The target is an ANR family transcriptional regulator from Serratia fonticola: MLTYIEYAESAASLEKSRLFRDAASDWSRAASAARTPVNREWASIRAAYCNHAIHRPQWFENRGPVF

The starting nanobody, numbered sequentially along its chain: QVKLEESGGGLVQAGGSLRLSCAASGRNLRLYVIGWFRQTPGKERELVAAIYLFFGETHYADSVKGRFTISRDNAKSTVYLQMNSLKPEDTAVYYCAAENLVTGKTYWGPGTQVTVSS

In silico complex, binder last:
């Protein structure tokens, strides 16, 4: 449906708004849409980053996720 | 498994500098955030600085911003904490920690003492 870039831009915008759960979902969709191994790995690890931010806020100072 | 060993701690006068090193060994280190936590007696461990190994993205506690810099050398699998303008309040045991972003598994080093005298 959407391209890698469209999912990645949506995910990045959601991260900027600290909506990490929705960002992780869109990074995962970007990974599924990726046509190169580099983009797939990058997006997959970025989704893991977003999930980590949700569940492990001790690694973030005052910049934790918004639920 | 990830093993972590800290080095570089010691005694320094206020205003001085130290560089801590955290040597990491293990598989898939690119999937980890590595950082430094510190602890004084009677208090909980607190984040000092963190670096996400794949992205190079860093985070700092407000109390150390502008004074401490975290960096990495991926070829040596080592993370550094450059501590400048040290204050007596920075006195603590400094622990390196590594956490897998996918599994949430956390590994800790044994800690290194930093003592800042006035």

The site is a mostly helical stretch of the target from Glu41 to Arg63, mixing exposed hydrophobic side chains with charged ones. All structures and binding effects here come from computation, not measurement. Each round modifies the parent, meaning the best design so far. Substituted residues always belong to the nanobody, and the partners named for them belong to the target.

Round 1 tries Ala98Ile + Gly104Glu + Lys105Glu in CDR3. Ala98 grazes Trp59, and the other two have no steady partner. The predicted call is that binding is up. Glu104 hydrogen-bonds to His55 and rests against it and Arg56, while Ile98 and Glu105 add little contact. An acid reaching this basic patch plausibly explains the gain, though it isn't tested alone. All three carry forward.

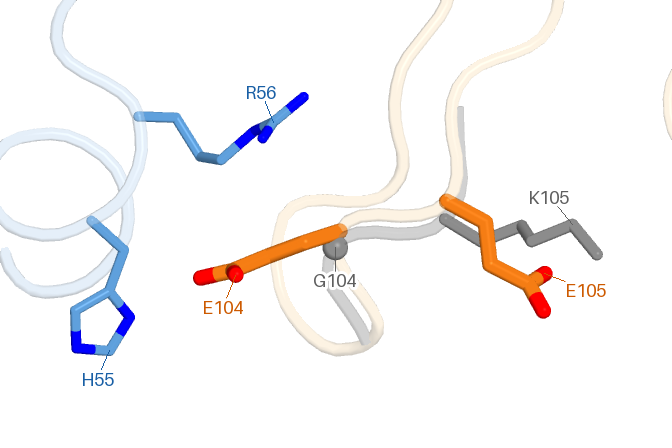
Gly104Glu and Lys105Glu near target His55 and Arg56, with old side chains gray, new ones orange and target residues blue. Throughout, dashed lines are the polar contacts of just the one model drawn; the description keeps to bonds found in a majority of the models.

Round 2 is Phe55Glu + Glu99Ile + Glu104Leu. Phe55, in CDR2, lies against Trp42, Ile45, Arg46 and Tyr49. Glu99 hydrogen-bonds to His52 and Trp59 and forms a salt bridge with Arg56, and Glu104 holds His55. The predicted effect is much weaker binding, with no reliable pose. Putting charge on a hydrophobic patch while stripping it from a polar one probably spoils both.

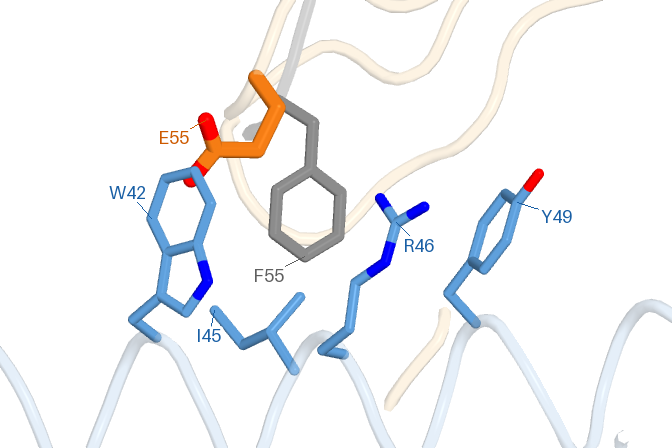
Phe55Glu laid onto the parent's pose, with target Trp42, Ile45, Arg46 and Tyr49.

Round 3 combines Leu31Gly + Phe55Thr + Glu104Tyr. Leu31, in CDR1, touches Ile45, Phe55 covers its four partners, and Glu104 sits on His55 and Arg56. The predicted consequence for complex formation is a loss. Tyr104 keeps the His55 hydrogen bond and adds His52, but Gly31 loses contact and Thr55 reaches only Trp42 and Arg46. Uncovering Ile45 and Tyr49 is the likely cost.

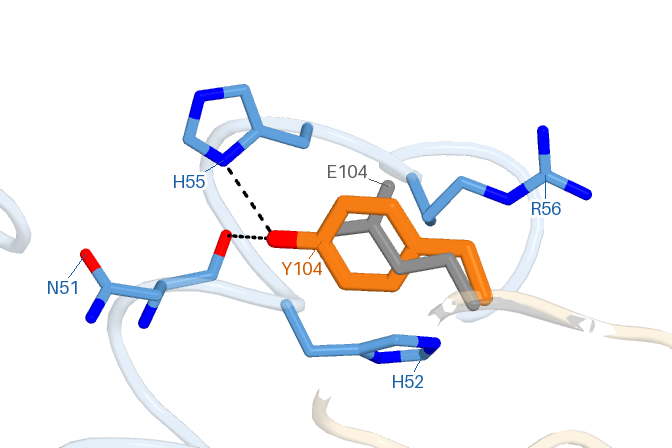
Glu104Tyr beside target Asn51, His52, His55 and Arg56.

Round 4 tests Phe55Ser + Glu57Thr + Glu99Ile. Alongside Phe55's hydrophobic patch, Glu57 pairs with Arg46 and hydrogen-bonds to Tyr49, while Glu99 pairs with Arg56. Modelled binding is sharply down, and no convincing pose emerges. Removing an aromatic ring and two salt bridges together is presumably too much.

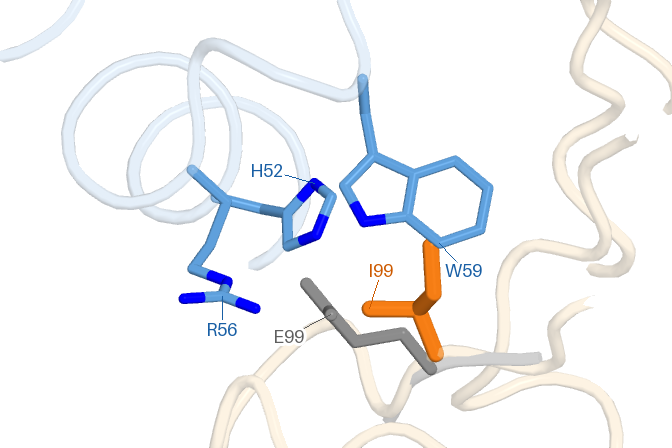
Glu99Ile laid onto the parent's pose, with target His52, Arg56 and Trp59.

Round 5 brings Val33Phe + His59Met + Glu99Asp. Val33 and Glu99 both touch the target's Trp59, and the nanobody's His59 hydrogen-bonds to Tyr49 and contacts Phe60. Binding is expected to get much weaker, again without a dependable pose. A phenylalanine might crowd the tryptophan, but the three effects can't be separated here.

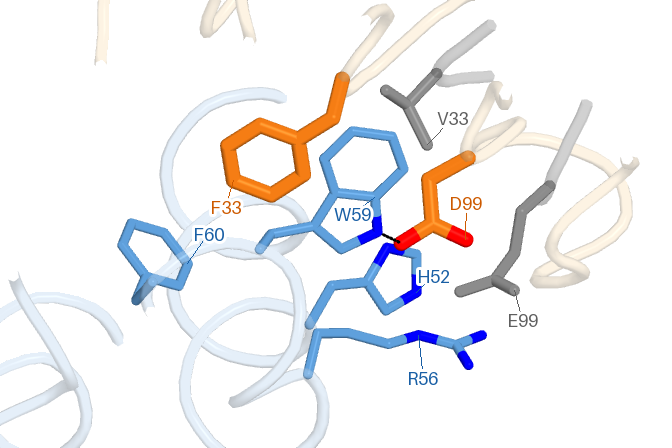
Glu99Asp and Val33Phe with target His52, Arg56, Trp59 and Phe60.

Round 6 is Arg30Ser + Leu31Ser + Glu104Tyr. Arg30 forms a salt bridge with Glu41, both it and Leu31 touch Ile45, and Glu104 bonds to His55. The prediction is essentially no difference in complex formation, so the parent stays. The serines only brush the target, while Tyr104 bonds to His55 and lies against His52 and Arg56. Either the CDR1 contacts are modest or tyrosine compensates, which makes Phe55Thr the main suspect in round 3.

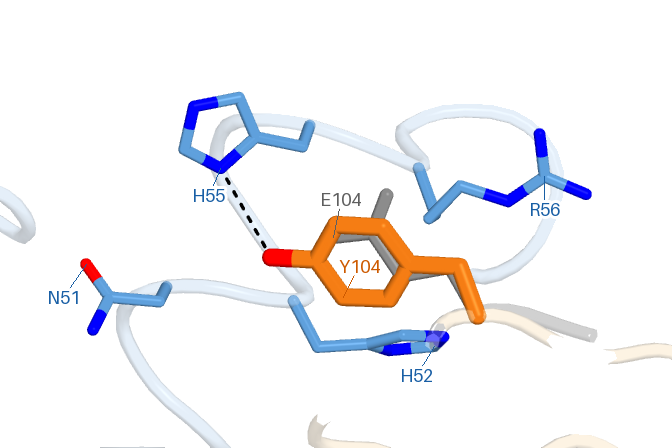
Glu104Tyr with target Asn51, His52, His55 and Arg56.

Round 7 pairs Phe55Tyr + Thr106Lys. Phe55 spans Trp42 to Tyr49, and Thr106 hydrogen-bonds to Arg56. Here the computed call is that binding is far down. Tyr55 gains hydrogen bonds to the backbone of Trp42 and Arg46 but leaves Tyr49, and Lys106 touches Trp59 instead of Arg56. The hydroxyl may displace the ring, or the lysine may sit poorly near Arg56.

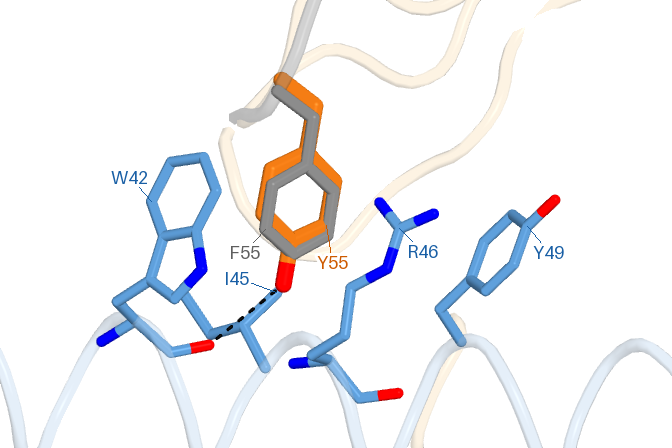
Phe55Tyr against target Trp42, Ile45, Arg46 and Tyr49.

Round 8 tries Glu99Asp + Thr106Ser. Both old residues engage Arg56, and Glu99 also bonds to His52 and Trp59. The predicted effect is stronger binding. Asp99 retains the salt bridge and both hydrogen bonds and now packs against His52. Ser106 hardly reaches Arg56, but Glu104 gains a backbone hydrogen bond to it. The shorter acid may fit more snugly, and it evidently wasn't enough by itself to sink round 5. Both substitutions join the parent.

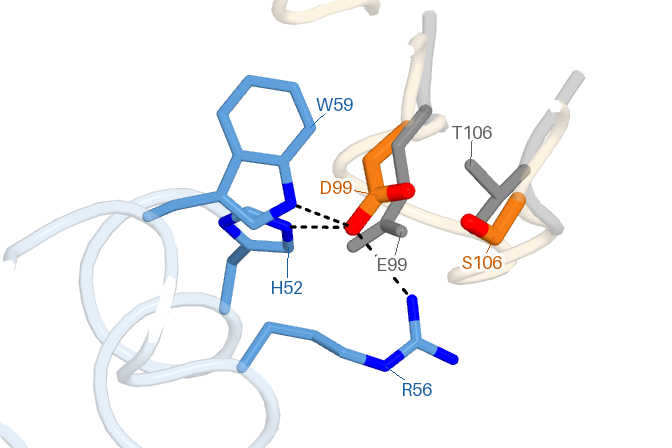
Glu99Asp and Thr106Ser near target His52, Arg56 and Trp59.

Round 9 is Phe54Leu + Leu101Phe. Phe54 contacts Glu41, Trp42 and Ile45, while Leu101 contacts Tyr49 and His52. The modelled consequence for the complex is a large loss. Leu54 keeps only Ile45, and Phe101 adds Ile45 and Ala48. Losing the ring against Trp42 may outweigh that extra coverage, or Phe101 may be too bulky.

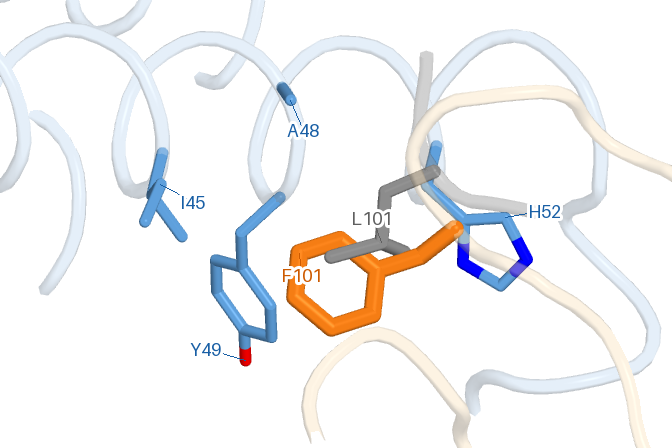
Leu101Phe among target Ile45, Ala48, Tyr49 and His52.

Round 10 tests Phe54Leu + Phe55Tyr + Glu57Gln. The two phenylalanines share Trp42 and Ile45, and Glu57 engages Arg46 and Tyr49. Predicted binding is steeply down, with no trustworthy pose. Each change looks conservative, but together they probably loosen CDR2's packing while removing its salt bridge.

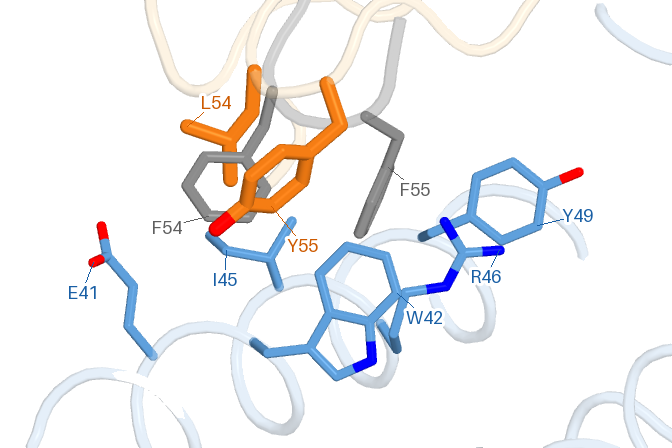
Phe55Tyr and Phe54Leu with target Glu41, Trp42, Ile45, Arg46 and Tyr49.

Round 11 combines Val33Thr + Ala97Lys + Ile98Tyr. Val33 and Ala97 flank Trp59, which Ile98 just grazes. Modelled binding gets much weaker. Thr33 still touches the tryptophan, but neither Lys97 nor Tyr98 finds a steady partner. A long, charged lysine seems ill suited to the small nonpolar space that alanine fills.

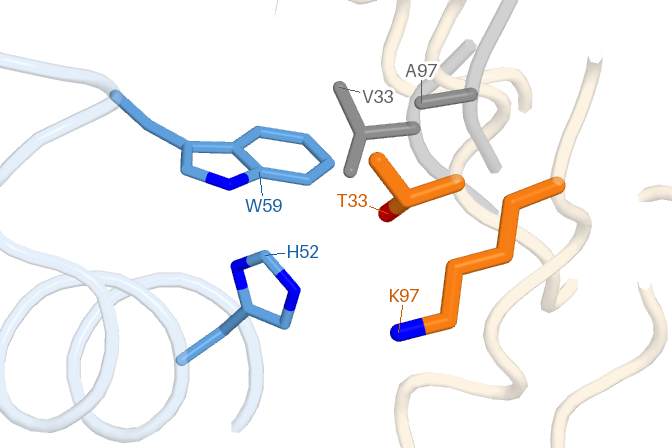
Val33Thr and Ala97Lys near target His52 and Trp59.

Round 12 tries Leu31Tyr + Ala50Ile + Ile98Ala. Leu31 rests on Ile45, Ala50 on Trp59, and Ile98 is marginal to Trp59. The computed result for complex formation is a gain. Tyr31 keeps Ile45 and adds a hydrogen bond to Glu41, while Ile50 offers Trp59 a larger nonpolar surface, and either could help. The nanobody's His59 also trades Tyr49 and Phe60 for Arg63. This becomes the parent, with position 98 back to alanine.

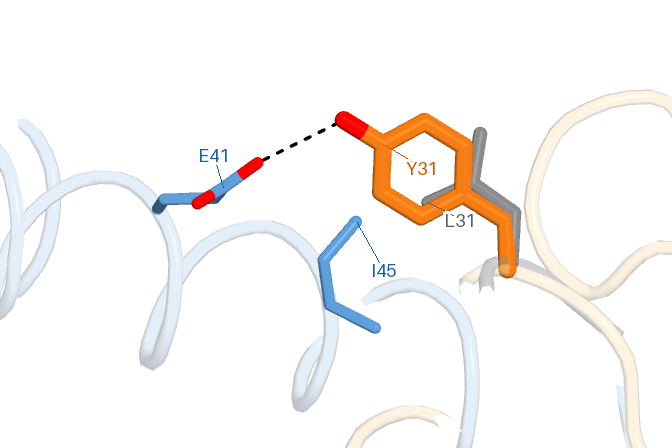
Leu31Tyr beside target Glu41 and Ile45.

Round 13 is Tyr31His + Asp99Ile. Tyr31 holds Glu41 and Ile45, and Asp99 ties together His52, Arg56 and Trp59. The prediction has binding far down. His31 keeps both partners, but the pose shifts, leaving Ile99 against Trp59, Phe60 and Arg63 with no polar bonds. The nanobody's Val33 and Phe37 slip from Trp59 to Phe60, suggesting that the acid keeps the interface in register.

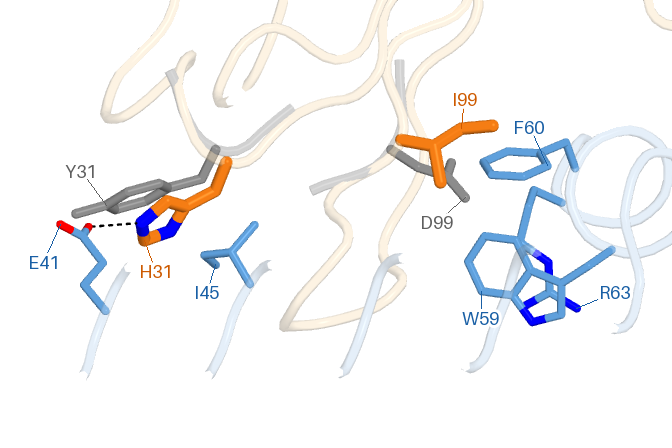
Asp99Ile and Tyr31His, with the parent laid onto the new pose and target Glu41, Ile45, Trp59, Phe60 and Arg63 drawn.

Round 14 brings Tyr31Ala + Gly35Asp + Glu104Leu. Tyr31 bonds to Glu41, Gly35 lies at the edge of Trp59, and Glu104 bonds to His55 and Arg56. The expected effect is much weaker binding. The pose moves, none of the new residues makes steady contact, and the nanobody's Val33 and Phe37 lose Trp59. Asp35 may intrude on the tryptophan's pocket, although the lost hydrogen bonds could matter too.

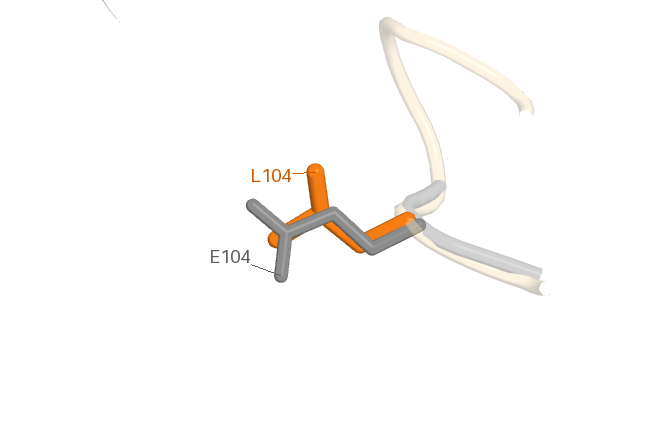
Glu104Leu, with the parent laid onto the new pose and no target residue close enough to draw.

Round 15 pairs Ala98Val + Asp99Val. Ala98 skims Trp59, while Asp99 bonds to His52, Arg56 and Trp59. For complex formation, the forecast is a heavy loss. Val98 has no steady partner, Val99 touches only Phe67, and Glu104 loses its His55 hydrogen bond. Since the larger isoleucine was tolerated at 98, the missing carboxylate is the likelier cause.

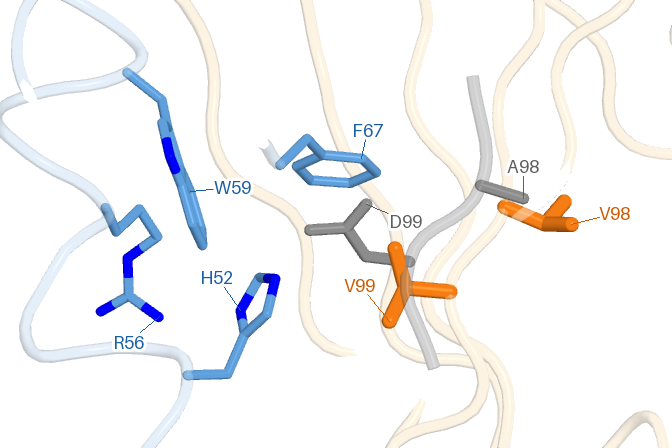
Asp99Val and Ala98Val with target His52, Arg56, Trp59 and Phe67.

Round 16 tests Gly35Asn + Glu57Arg. Gly35 borders Trp59, and Glu57 pairs with Arg46. Computed binding is sharply down, and the complex has no reliable pose. Arg57 would face a like charge, and a side chain at 35 may again crowd the tryptophan.

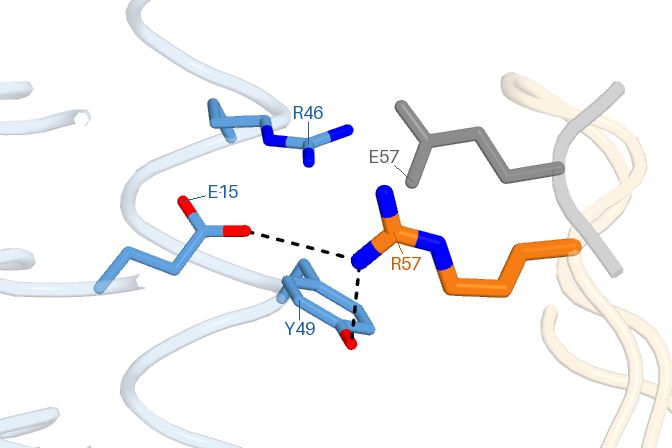
Glu57Arg with target Glu15, Arg46 and Tyr49.

Round 17 is Tyr31Asn + Asp99Glu. Tyr31 engages Glu41 and Ile45, and Asp99 engages His52, Arg56 and Trp59. The predicted effect is weaker binding. Asn31 loses Glu41 and scarcely reaches Ile45. Glu99 keeps the polar network, but Glu104 loses its backbone hydrogen bond to Arg56. Both substitutions undo features gained earlier, so either could be responsible.

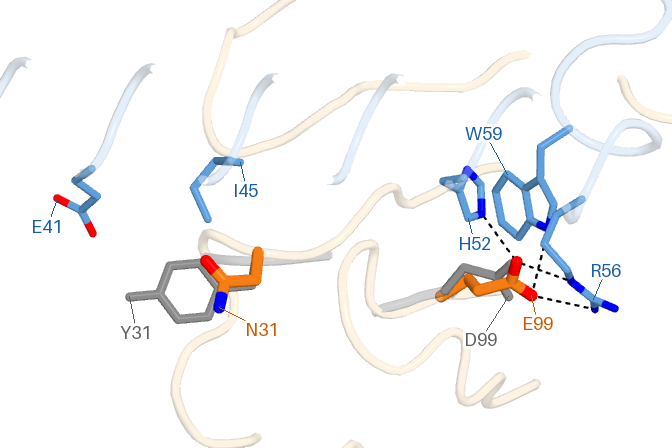
Asp99Glu and Tyr31Asn with target Glu41, Ile45, His52, Arg56 and Trp59.

The best design overall comes from round 12: QVKLEESGGGLVQAGGSLRLSCAASGRNLRYYVIGWFRQTPGKERELVAIIYLFFGETHYADSVKGRFTISRDNAKSTVYLQMNSLKPEDTAVYYCAADNLVTEESYWGPGTQVTVSS

It differs from the start by Leu31Tyr + Ala50Ile + Glu99Asp + Gly104Glu + Lys105Glu + Thr106Ser. It is predicted to bind far better, with a confidently modelled interface.

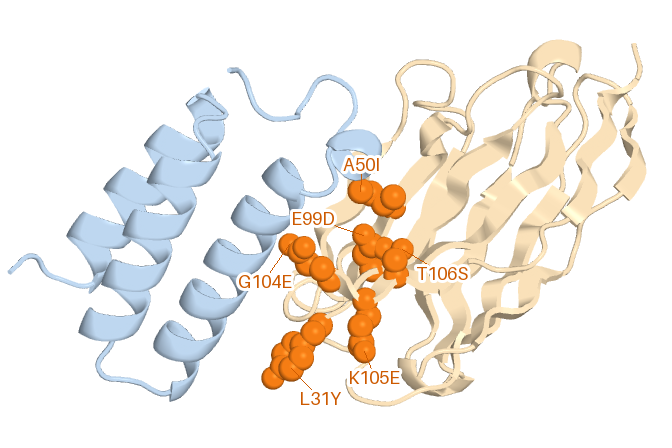
The final complex, with the target pale blue, the nanobody pale orange and side chains that differ from the start as orange spheres.

For this target, the predictions favor a nonpolar pocket around its Trp59, built from the nanobody's Val33, Phe37, Leu47, Ile50 and Ala97, with glycine left at 35. They also favor phenylalanines at nanobody positions 54 and 55 over the target's Trp42 and Ile45, and leucine at 101 against Tyr49 and His52.

On the polar side, they favor an acid at 99, with aspartate in the best design, for the target's His52, Arg56 and Trp59, and glutamate at 57 for Arg46. Position 104 suits a hydrogen-bonding partner for His55, either glutamate or possibly tyrosine. Tyrosine at 31 can reach both Glu41 and Ile45.

Because the substitutions come in groups, these preferences are inferences. The predictions argue against hydrophobic residues at 99, smaller or more polar ones at 54 and 55, positive charge facing the target's arginines, and charged side chains in the pocket around its Trp59.